# Minibinder variants against the bacteriophage SPP1 head-tail adaptor

Target, from an uncultured Caudovirales phage: MAVSQSATITAANTFTTPIQIIGWYNVSISRPSGVVGTLGGTTATVQRSFDNGVTWLDLKQWIVTAEEYGFEPEGSLIRVGVKTAQYVLSVNVRIGHEGGMTK

Starting binder: SLSEEEKEKNLKIIGRVSADIIFGYKDGEGEVTEKDLEELAKAPKLIYKEVPKEEVIKEREKVAKERYPDSKYLDEAVEMFRVDMDEFYKENN

Structure prediction before any mutation:
């Protein structure tokens, strides 16, 4: 079972491989350059699915670099990436279990 | 290839939105809409193959000084424009 999923997003409508999360998770949104600040116009989005990836709901978006935590009490598939029409520059994204495996 | 009119149009959009993003981040003065971000996302690839990097950076600096003349973050904004352009030209050239 994967503890985290990450990607360098280089195009619109591109997301990490989904990961099953119950409880706390962490999100890392960074630039390939390592610069802390804006994402150069790109918007990063965390999404969840309750139907095994058929539909996705937006949880949170960023236009700046971020290291944050989220919480999924019911359990869902989670992914992070860049939606259609929201890509300008590449971003590195990561989502993972916080404090270890939930199952 | 872009016409001179299309280059001028895209440079204005890129300059305004880029400045508003950075000044929104640095001191909360810039306001950026979802439509602004969509316009920026549409523009970059067309311009960055036909306009020299240094010319784009200069235009962004000009727009930033026009829109935020009293900001203490002008020098930092110009450095971020350069970082963004270095990354974007690397990706597209």
């Amino acid at each position: 079972m994967a503890v985290s999923q990450s990607a360098t997003i280089t195009a619109a409508n591109t997301f990490t491989t989904p990961i099953q999360i119950i409880g706390w998770y962490n999100v890392s949104i960074s630039r390939p350059s390592g610069v802390v600040g804006t994402l150069g116009g790109t918007t990063a989005t965390v999404q969840r699915s309750f139907d095994n990836g058929v539909t996705w709901l937006d949880l949170k978006q960023w236009i700046v670099t971020a290291e944050e935590y989220g919480f999924e009490p019911e359990g869902s598939l989670i992914r992070v990436g860049v939606k259609t029409a929201q890509y300008v520059l590449s971003v590195n994204v990561r989502i993972g279990h916080e404090g270890g495996m939930t199952k | 290839s872009l016409s001179e009119e299309e280059k001028e149009k895209n440079l204005k959009i890129i300059g305004r939105v880029s400045a508003d993003i950075i000044f929104g981040y640095k001191d909360g003065e810039g306001e950026v809409t979802e439509k602004d971000l969509e316009e920026l996302a549409k523009a970059p690839k067309l311009i960055y193959k036909e306009v020299p990097k240094e010319e784009v950076i200069k235009e962004r600096e000009k727009v930033a000084k026009e829109r935020y003349p009293d900001s203490k973050y002008l020098d930092e904004a110009v450095e971020m424009f350069r970082v963004d352009m270095d990354e974007f030209y690397k990706e597209n050239n």

All structures and outcomes below are computational predictions, untested at the bench.

## Binder helices facing the target's loops

The first variant, with binder mutations Leu37→Tyr, Leu40→Lys, Met80→Gly and Phe88→Met, scored far below the starting sequence. Leu40, Met80 and Phe88 had rested on target Val88, Val35 and Leu89, respectively, while Leu37 only grazed the target. The variant could not be docked reliably, perhaps because several nonpolar contacts were disturbed together.

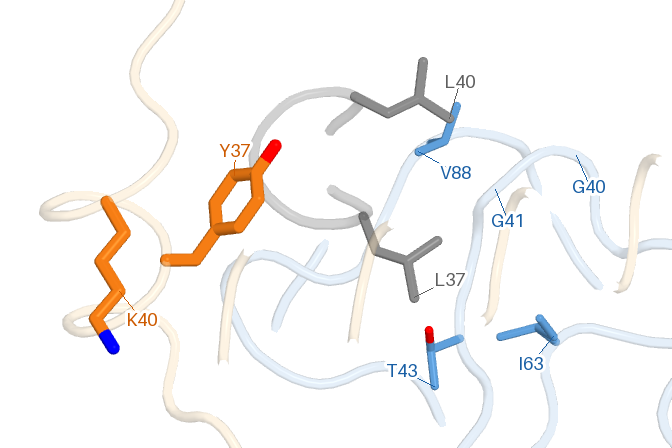
Leu37→Tyr and Leu40→Lys overlaid on the parent pose near target Ile63 and Val88, with old side chains gray, new ones orange and target residues blue. The close-ups each come from a single predicted structure, whose polar contacts are dashed; some don't hold up in repeat predictions, and the text doesn't count them.

Ile21→Val, Tyr25→Arg, Glu87→Asp and Phe88→Trp together also scored far below the parent sequence. In helix 1, Ile21 had touched target Thr38, and Tyr25 had covered target Gly37, Thr38 and Val64. Glu87 had formed a salt bridge with target Arg31 and a hydrogen bond with target Ser33. No dependable pose emerged; shorter side chains at 21 and 87 may have fallen short of their partners.

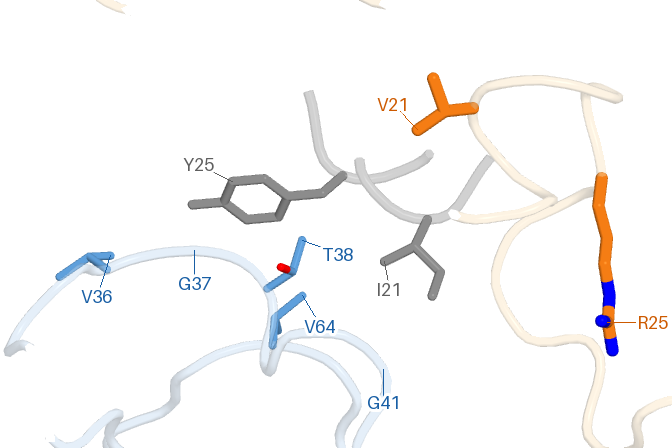
Tyr25→Arg and Ile21→Val overlaid on the parent pose at target Gly37, Thr38 and Val64.

Pairing Glu5→Lys with Glu91→Gln gave a score far below the parent's. Glu5 had no lasting target contact, whereas Glu91 had hydrogen-bonded to target Tyr87 and Ser90. Glutamine can also make such bonds, so the old contacts did not readily explain why the pose became uncertain.

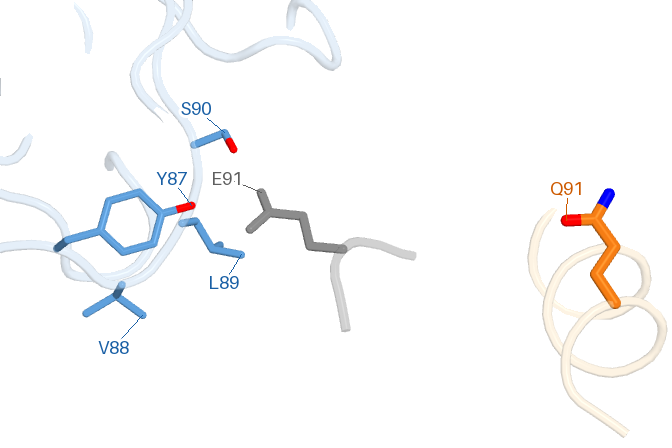
Glu91→Gln overlaid on the parent pose beside target Tyr87 and Ser90.

With Asp84→Glu and Glu91→Met, the binder again scored far below its parent. Asp84 had paired with target Arg31 and lain against target Leu89. Glutamate retained the charge with a longer reach, while methionine was ill suited to the hydrogen bonds of Glu91. Either could have contributed to the lack of a settled pose.

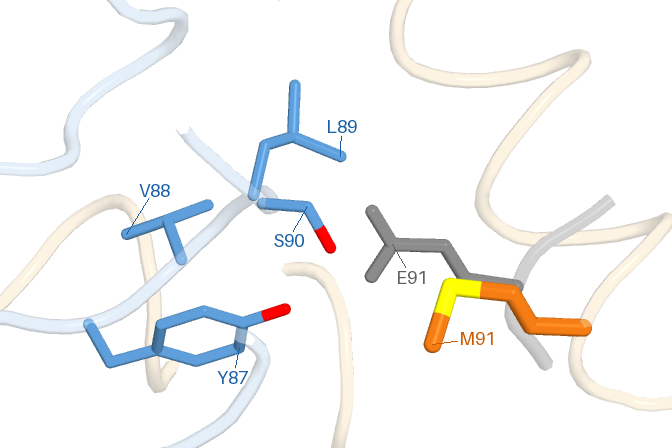
Glu91→Met overlaid on the parent pose along target Tyr87–Ser90.

## Helix 2 and the neighbouring helices

The combination Glu5→Lys, Pro44→Phe, Glu76→Lys and Phe88→Ile scored far above the parent sequence and replaced it. Pro44 had made no persistent contact, but Phe44 lay against target Val88. Ile88 kept its predecessor's contact with target Leu89 and added target Val88. Positions 5 and 76 stayed clear of the target.

Elsewhere, binder Ile21 reached target Ile63, and binder Glu34 gained a hydrogen bond to target Gln61 while approaching the like-charged target Asp58. Binder Leu40, Met80 and Asp84 lost their packing on target Val88, Val35 and Leu89, respectively. Enclosing target Val88 between two hydrophobic side chains was a plausible source of the gain, as was removing a proline from helix 2, but no mutation was tested alone.

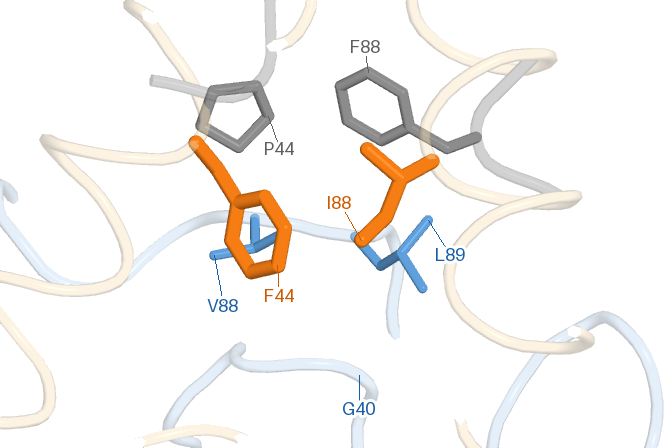
Phe88→Ile and Pro44→Phe around target Val88 and Leu89.

A variant carrying Tyr25→Leu, Glu34→Lys, Phe44→Leu and Lys45→Phe scored far below this new parent. Glu34 had formed a salt bridge with target Lys83 and hydrogen bonds with target Gln61 and Gln86, so lysine there probably met repulsion. The leucines replaced rings that had rested on target Gly37, Val64 and Val88; Lys45 had only brushed target Tyr87. The model gave no trustworthy placement.

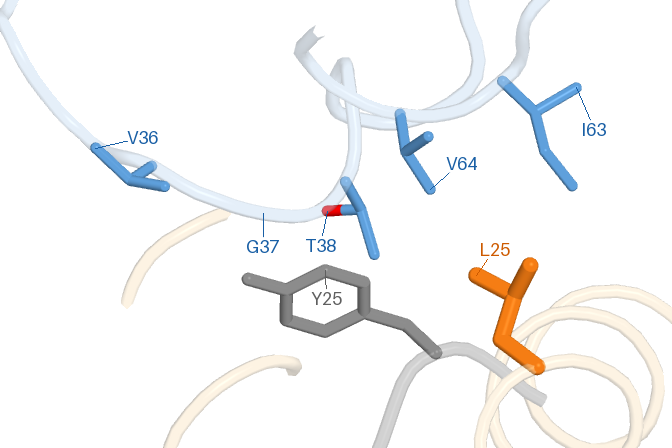
Tyr25→Leu near target Gly37, Thr38 and Val64.

Tyr25→Asp with Leu40→Lys likewise scored far below the parent sequence. Both put charges where uncharged side chains had packed, Tyr25 on target Gly37 and Val64 and Leu40 on target Gly41. The pose was unresolved, though these surfaces would be expected to offer little compensation for burying a charge.

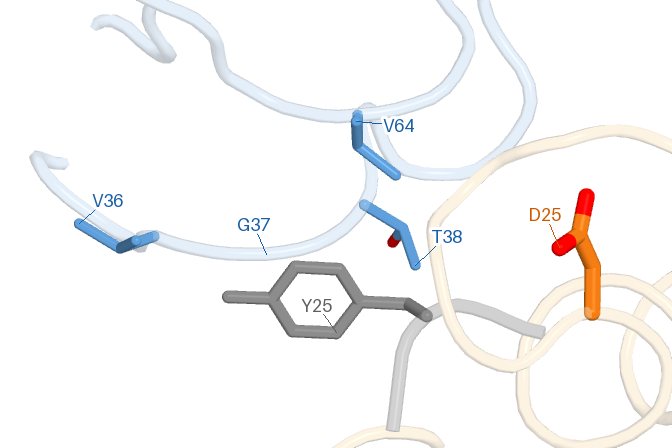
Asp25 replacing Tyr25, overlaid on the parent pose at target Gly37 and Val64.

## Target Arg31 and the surface around Thr38 and Ile63

Introducing Asp84→Leu and Glu87→Arg produced a score far below the parent's. Both acidic residues had formed salt bridges with target Arg31, besides hydrogen bonds from Asp84 to target Thr38 and from Glu87 to target Ser33. Removing both acids and adding a positive charge likely spoiled this pairing, and no clear binding mode was found.

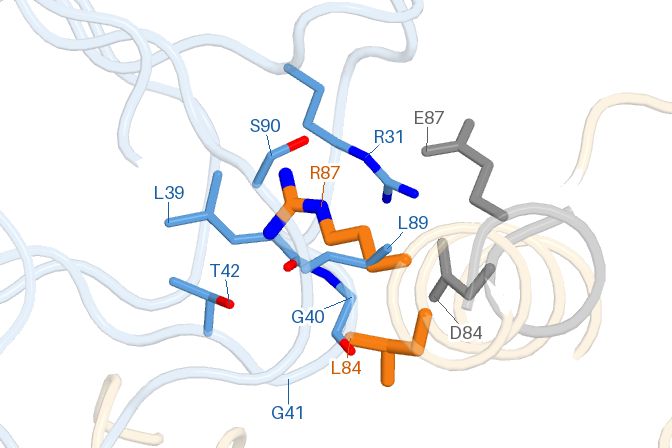
Glu87→Arg and Asp84→Leu overlaid on the parent pose near target Arg31, Gly40 and Leu89.

The Ile22→Ser and Tyr25→Leu variant scored far below the parent too. Ile22 had been only marginally in contact with target Thr38, making the loss of the broad Tyr25 ring the more obvious suspect. With two mutations and no reliable complex, this remained an inference.

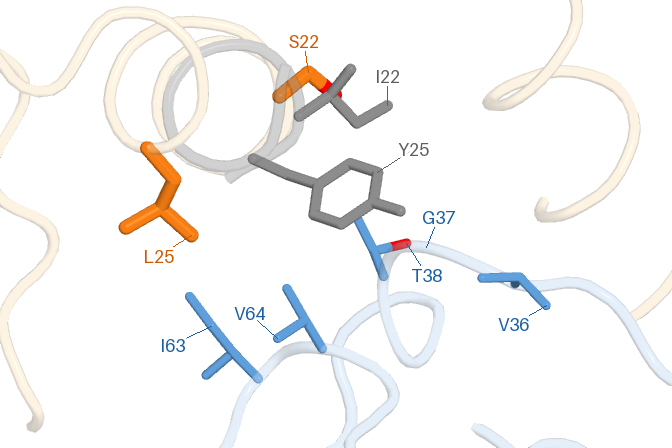
Tyr25→Leu and Ile22→Ser overlaid on the parent pose by target Gly37, Thr38 and Val64.

Ile22→Phe, Glu34→Met, Glu87→His and Ile88→Thr jointly scored far below the parent sequence. They removed the acids paired with target Lys83 and Arg31, and set a smaller, more polar residue where Ile88 had met target Val88 and Leu89. The binder's position became indeterminate, and the losses could not be weighed separately.

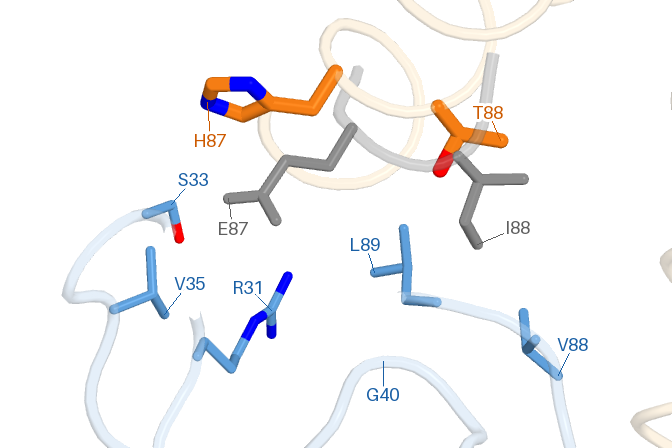
Glu87→His and Ile88→Thr overlaid on the parent pose near target Arg31, Ser33, Val88 and Leu89.

For Leu37→Ala with Phe44→Pro, the score fell far below the parent's. Leu37 had leaned on target Ile63 and Phe44 on target Val88. Alanine and the restored proline offered less hydrophobic surface, which may explain why no convincing pose remained.

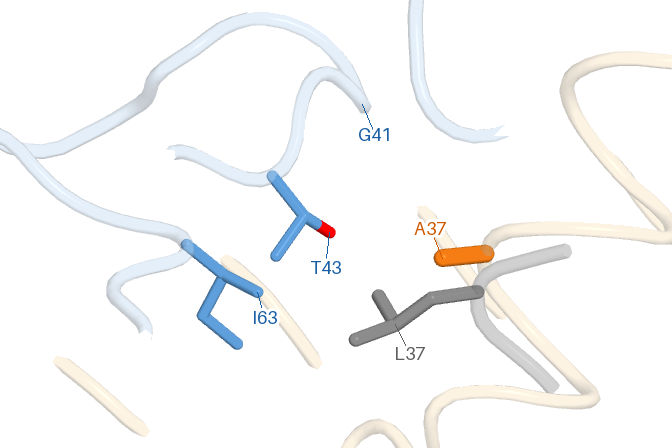
Leu37→Ala beside target Gly41, Thr43 and Ile63.

The variant combining Ile21→Val, Ile22→Arg, Tyr25→Ile and Glu38→Phe scored far below its parent. It shrank two side chains that had covered target Thr38, Ile63, Gly37 and Val64. Glu38 had lain against target Ala85 and hydrogen-bonded to target Gln86, a bond phenylalanine could not supply. Its docking was too uncertain to interpret.

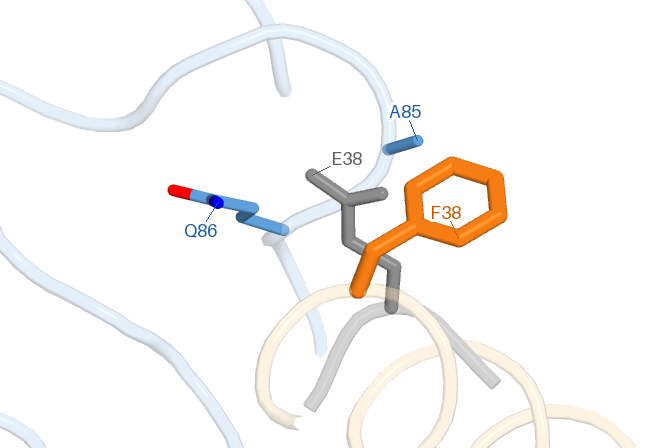
Glu38→Phe next to target Ala85 and Gln86.

## Helix 1 positions 16 and 26

Arg16→Lys and Lys26→Leu scored above the parent sequence, and both were carried forward. Neither position held a sustained target contact before or after, so contacts did not account for the improvement. An effect on the binder's own fold was possible, since leucine favors helices.

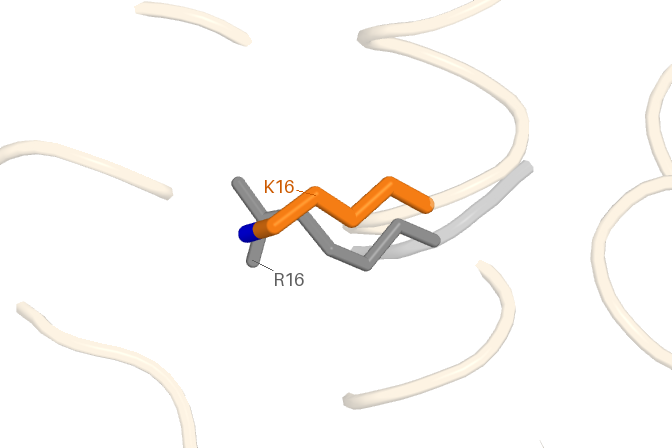
Arg16→Lys, with no target residue near enough to be drawn.

## Target Lys83–Ser90 and its surroundings

Ala41→Phe, Val83→Glu, Glu87→Ser and Glu91→Phe together scored far below the updated parent. Ala41 had sat against target Gln86, where a ring might not fit, and Val83 had skimmed target Val35. Serine gave up the charge facing target Arg31, and Phe91 could not reproduce the hydrogen bonds to target Tyr87 and Ser90. No well-defined complex was predicted.

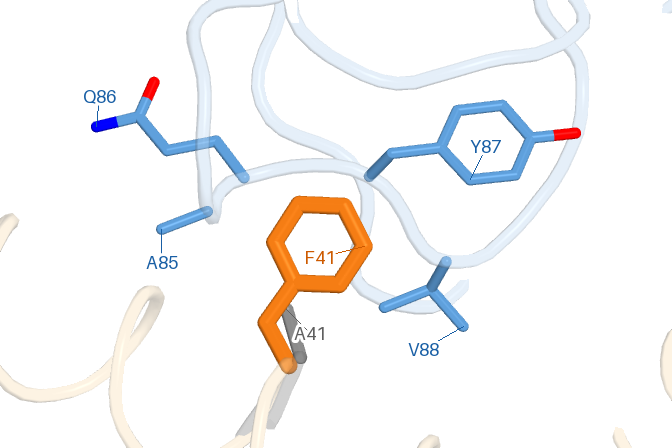
Ala41→Phe overlaid on the parent pose along target Ala85–Val88.

With Tyr25→Ser, Glu34→Lys, Glu38→Arg and Leu40→Arg, the score was far below the parent's. The pose shifted, and Ser25 retained just a glancing contact with target Val64. Lys34 lost the hydrogen bonds to target Gln61 and Gln86 and faced target Lys83 as a like charge. Arg38 still touched target Ala85 but no longer bonded to target Gln86.

Arg40 bonded to the backbone of target Gly41 and took up contact with target Ile63, which binder Ile21 and Leu37 lost. The new contacts apparently did not offset the lost aromatic packing and polar network.

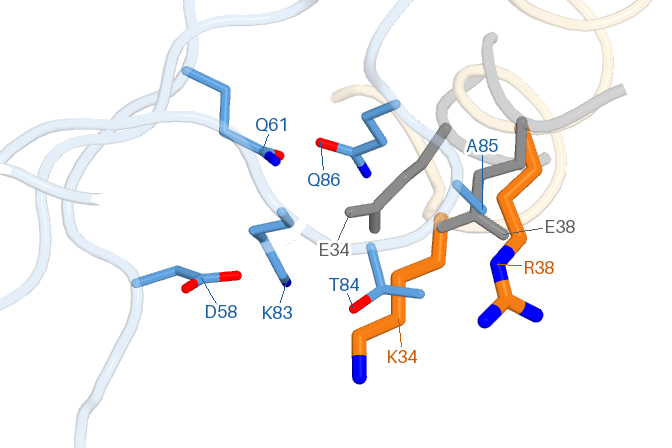
Glu34→Lys and Glu38→Arg near target Asp58, Gln61, Lys83 and Gln86.

Asn10→Tyr plus Ala41→Pro scored far below the parent sequence. Position 10 remained off the interface, and Pro41 touched target Gln86 as alanine had. However, binder Tyr25 lost target Thr38, and binder Glu34 lost its bond to target Gln61 and moved away from target Asp58. Proline may have distorted helix 2, although an effect of Tyr10 was not excluded.

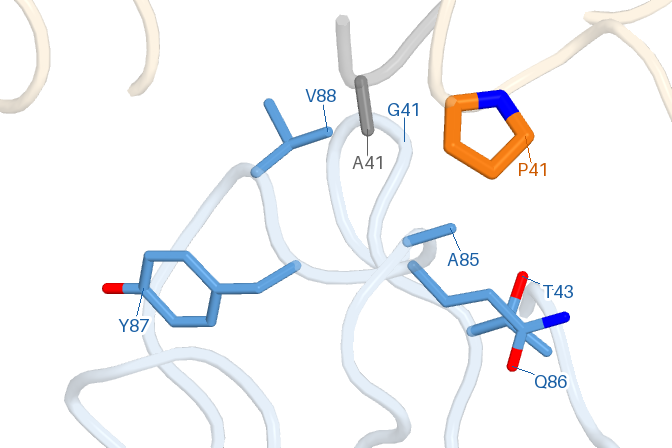
Ala41→Pro beside target Ala85, Gln86 and Val88.

A variant with Tyr25→Met, Leu37→Phe, Leu40→His and Glu87→Arg scored far below the parent. It reshaped the side chains resting on target Gly37, Thr38, Val64, Ile63 and Gly41, and reversed a charge paired with target Arg31. The prediction did not settle on a pose, leaving the cause open.

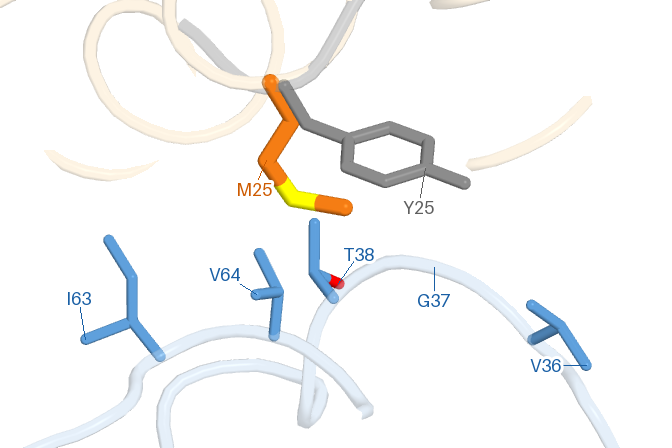
Tyr25→Met overlaid on the parent pose at target Gly37, Thr38 and Val64.

Tyr73→Ser with Glu91→Gln scored about level with the parent sequence, which was retained. Loop position 73 stayed away from the target. Gln91 kept hydrogen bonds to target Tyr87 and the backbone of target Ser90 and added one to the backbone of target Val88. It lost its other contacts with target Ser90, and binder Glu87 no longer touched target Leu89. A charge at 91 therefore seemed dispensable here, and the earlier result with Gln91 may have depended on its different sequence background.

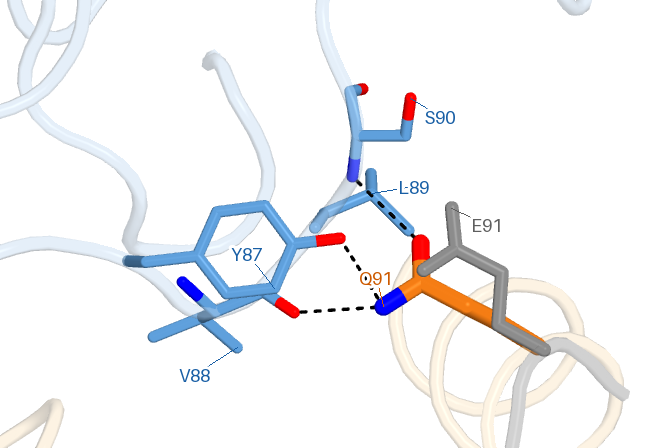
Glu91→Gln against target Tyr87, Val88, Leu89 and Ser90.

## The interface as a whole

The best design carried Glu5→Lys, Arg16→Lys, Lys26→Leu, Pro44→Phe, Glu76→Lys and Phe88→Ile. It scored far above the starting sequence, and its interface was predicted with confidence.

Final binder: SLSEKEKEKNLKIIGKVSADIIFGYLDGEGEVTEKDLEELAKAFKLIYKEVPKEEVIKEREKVAKERYPDSKYLDKAVEMFRVDMDEIYKENN

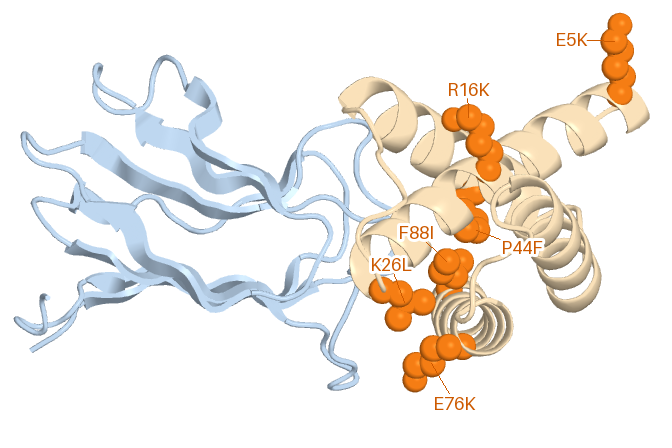
The final complex, with the target pale blue, the binder pale orange and side chains differing from the start as orange spheres.

The predictions favored hydrophobic binder residues around target Val88 and Leu89, supplied by Phe44 and Ile88. They also favored keeping binder Tyr25 over target Gly37, Thr38 and Val64, Ile21 and Leu37 on target Ile63, Leu40 on target Gly41, and a small Ala41 against target Gln86.

The preferred polar contacts came from acids: binder Asp84 and Glu87 at target Arg31, Glu34 at target Lys83 and Gln61, and Glu38 at target Gln86. Binder position 91 appeared to need hydrogen bonding to target Tyr87 and Ser90, which glutamine also provided in the improved background.

The predictions argued against positive charges facing target Arg31 or Lys83, replacing binder Tyr25, charging position 40, and placing proline at 41 or 44. Because every variant carried several mutations, these preferences are inferences from combinations.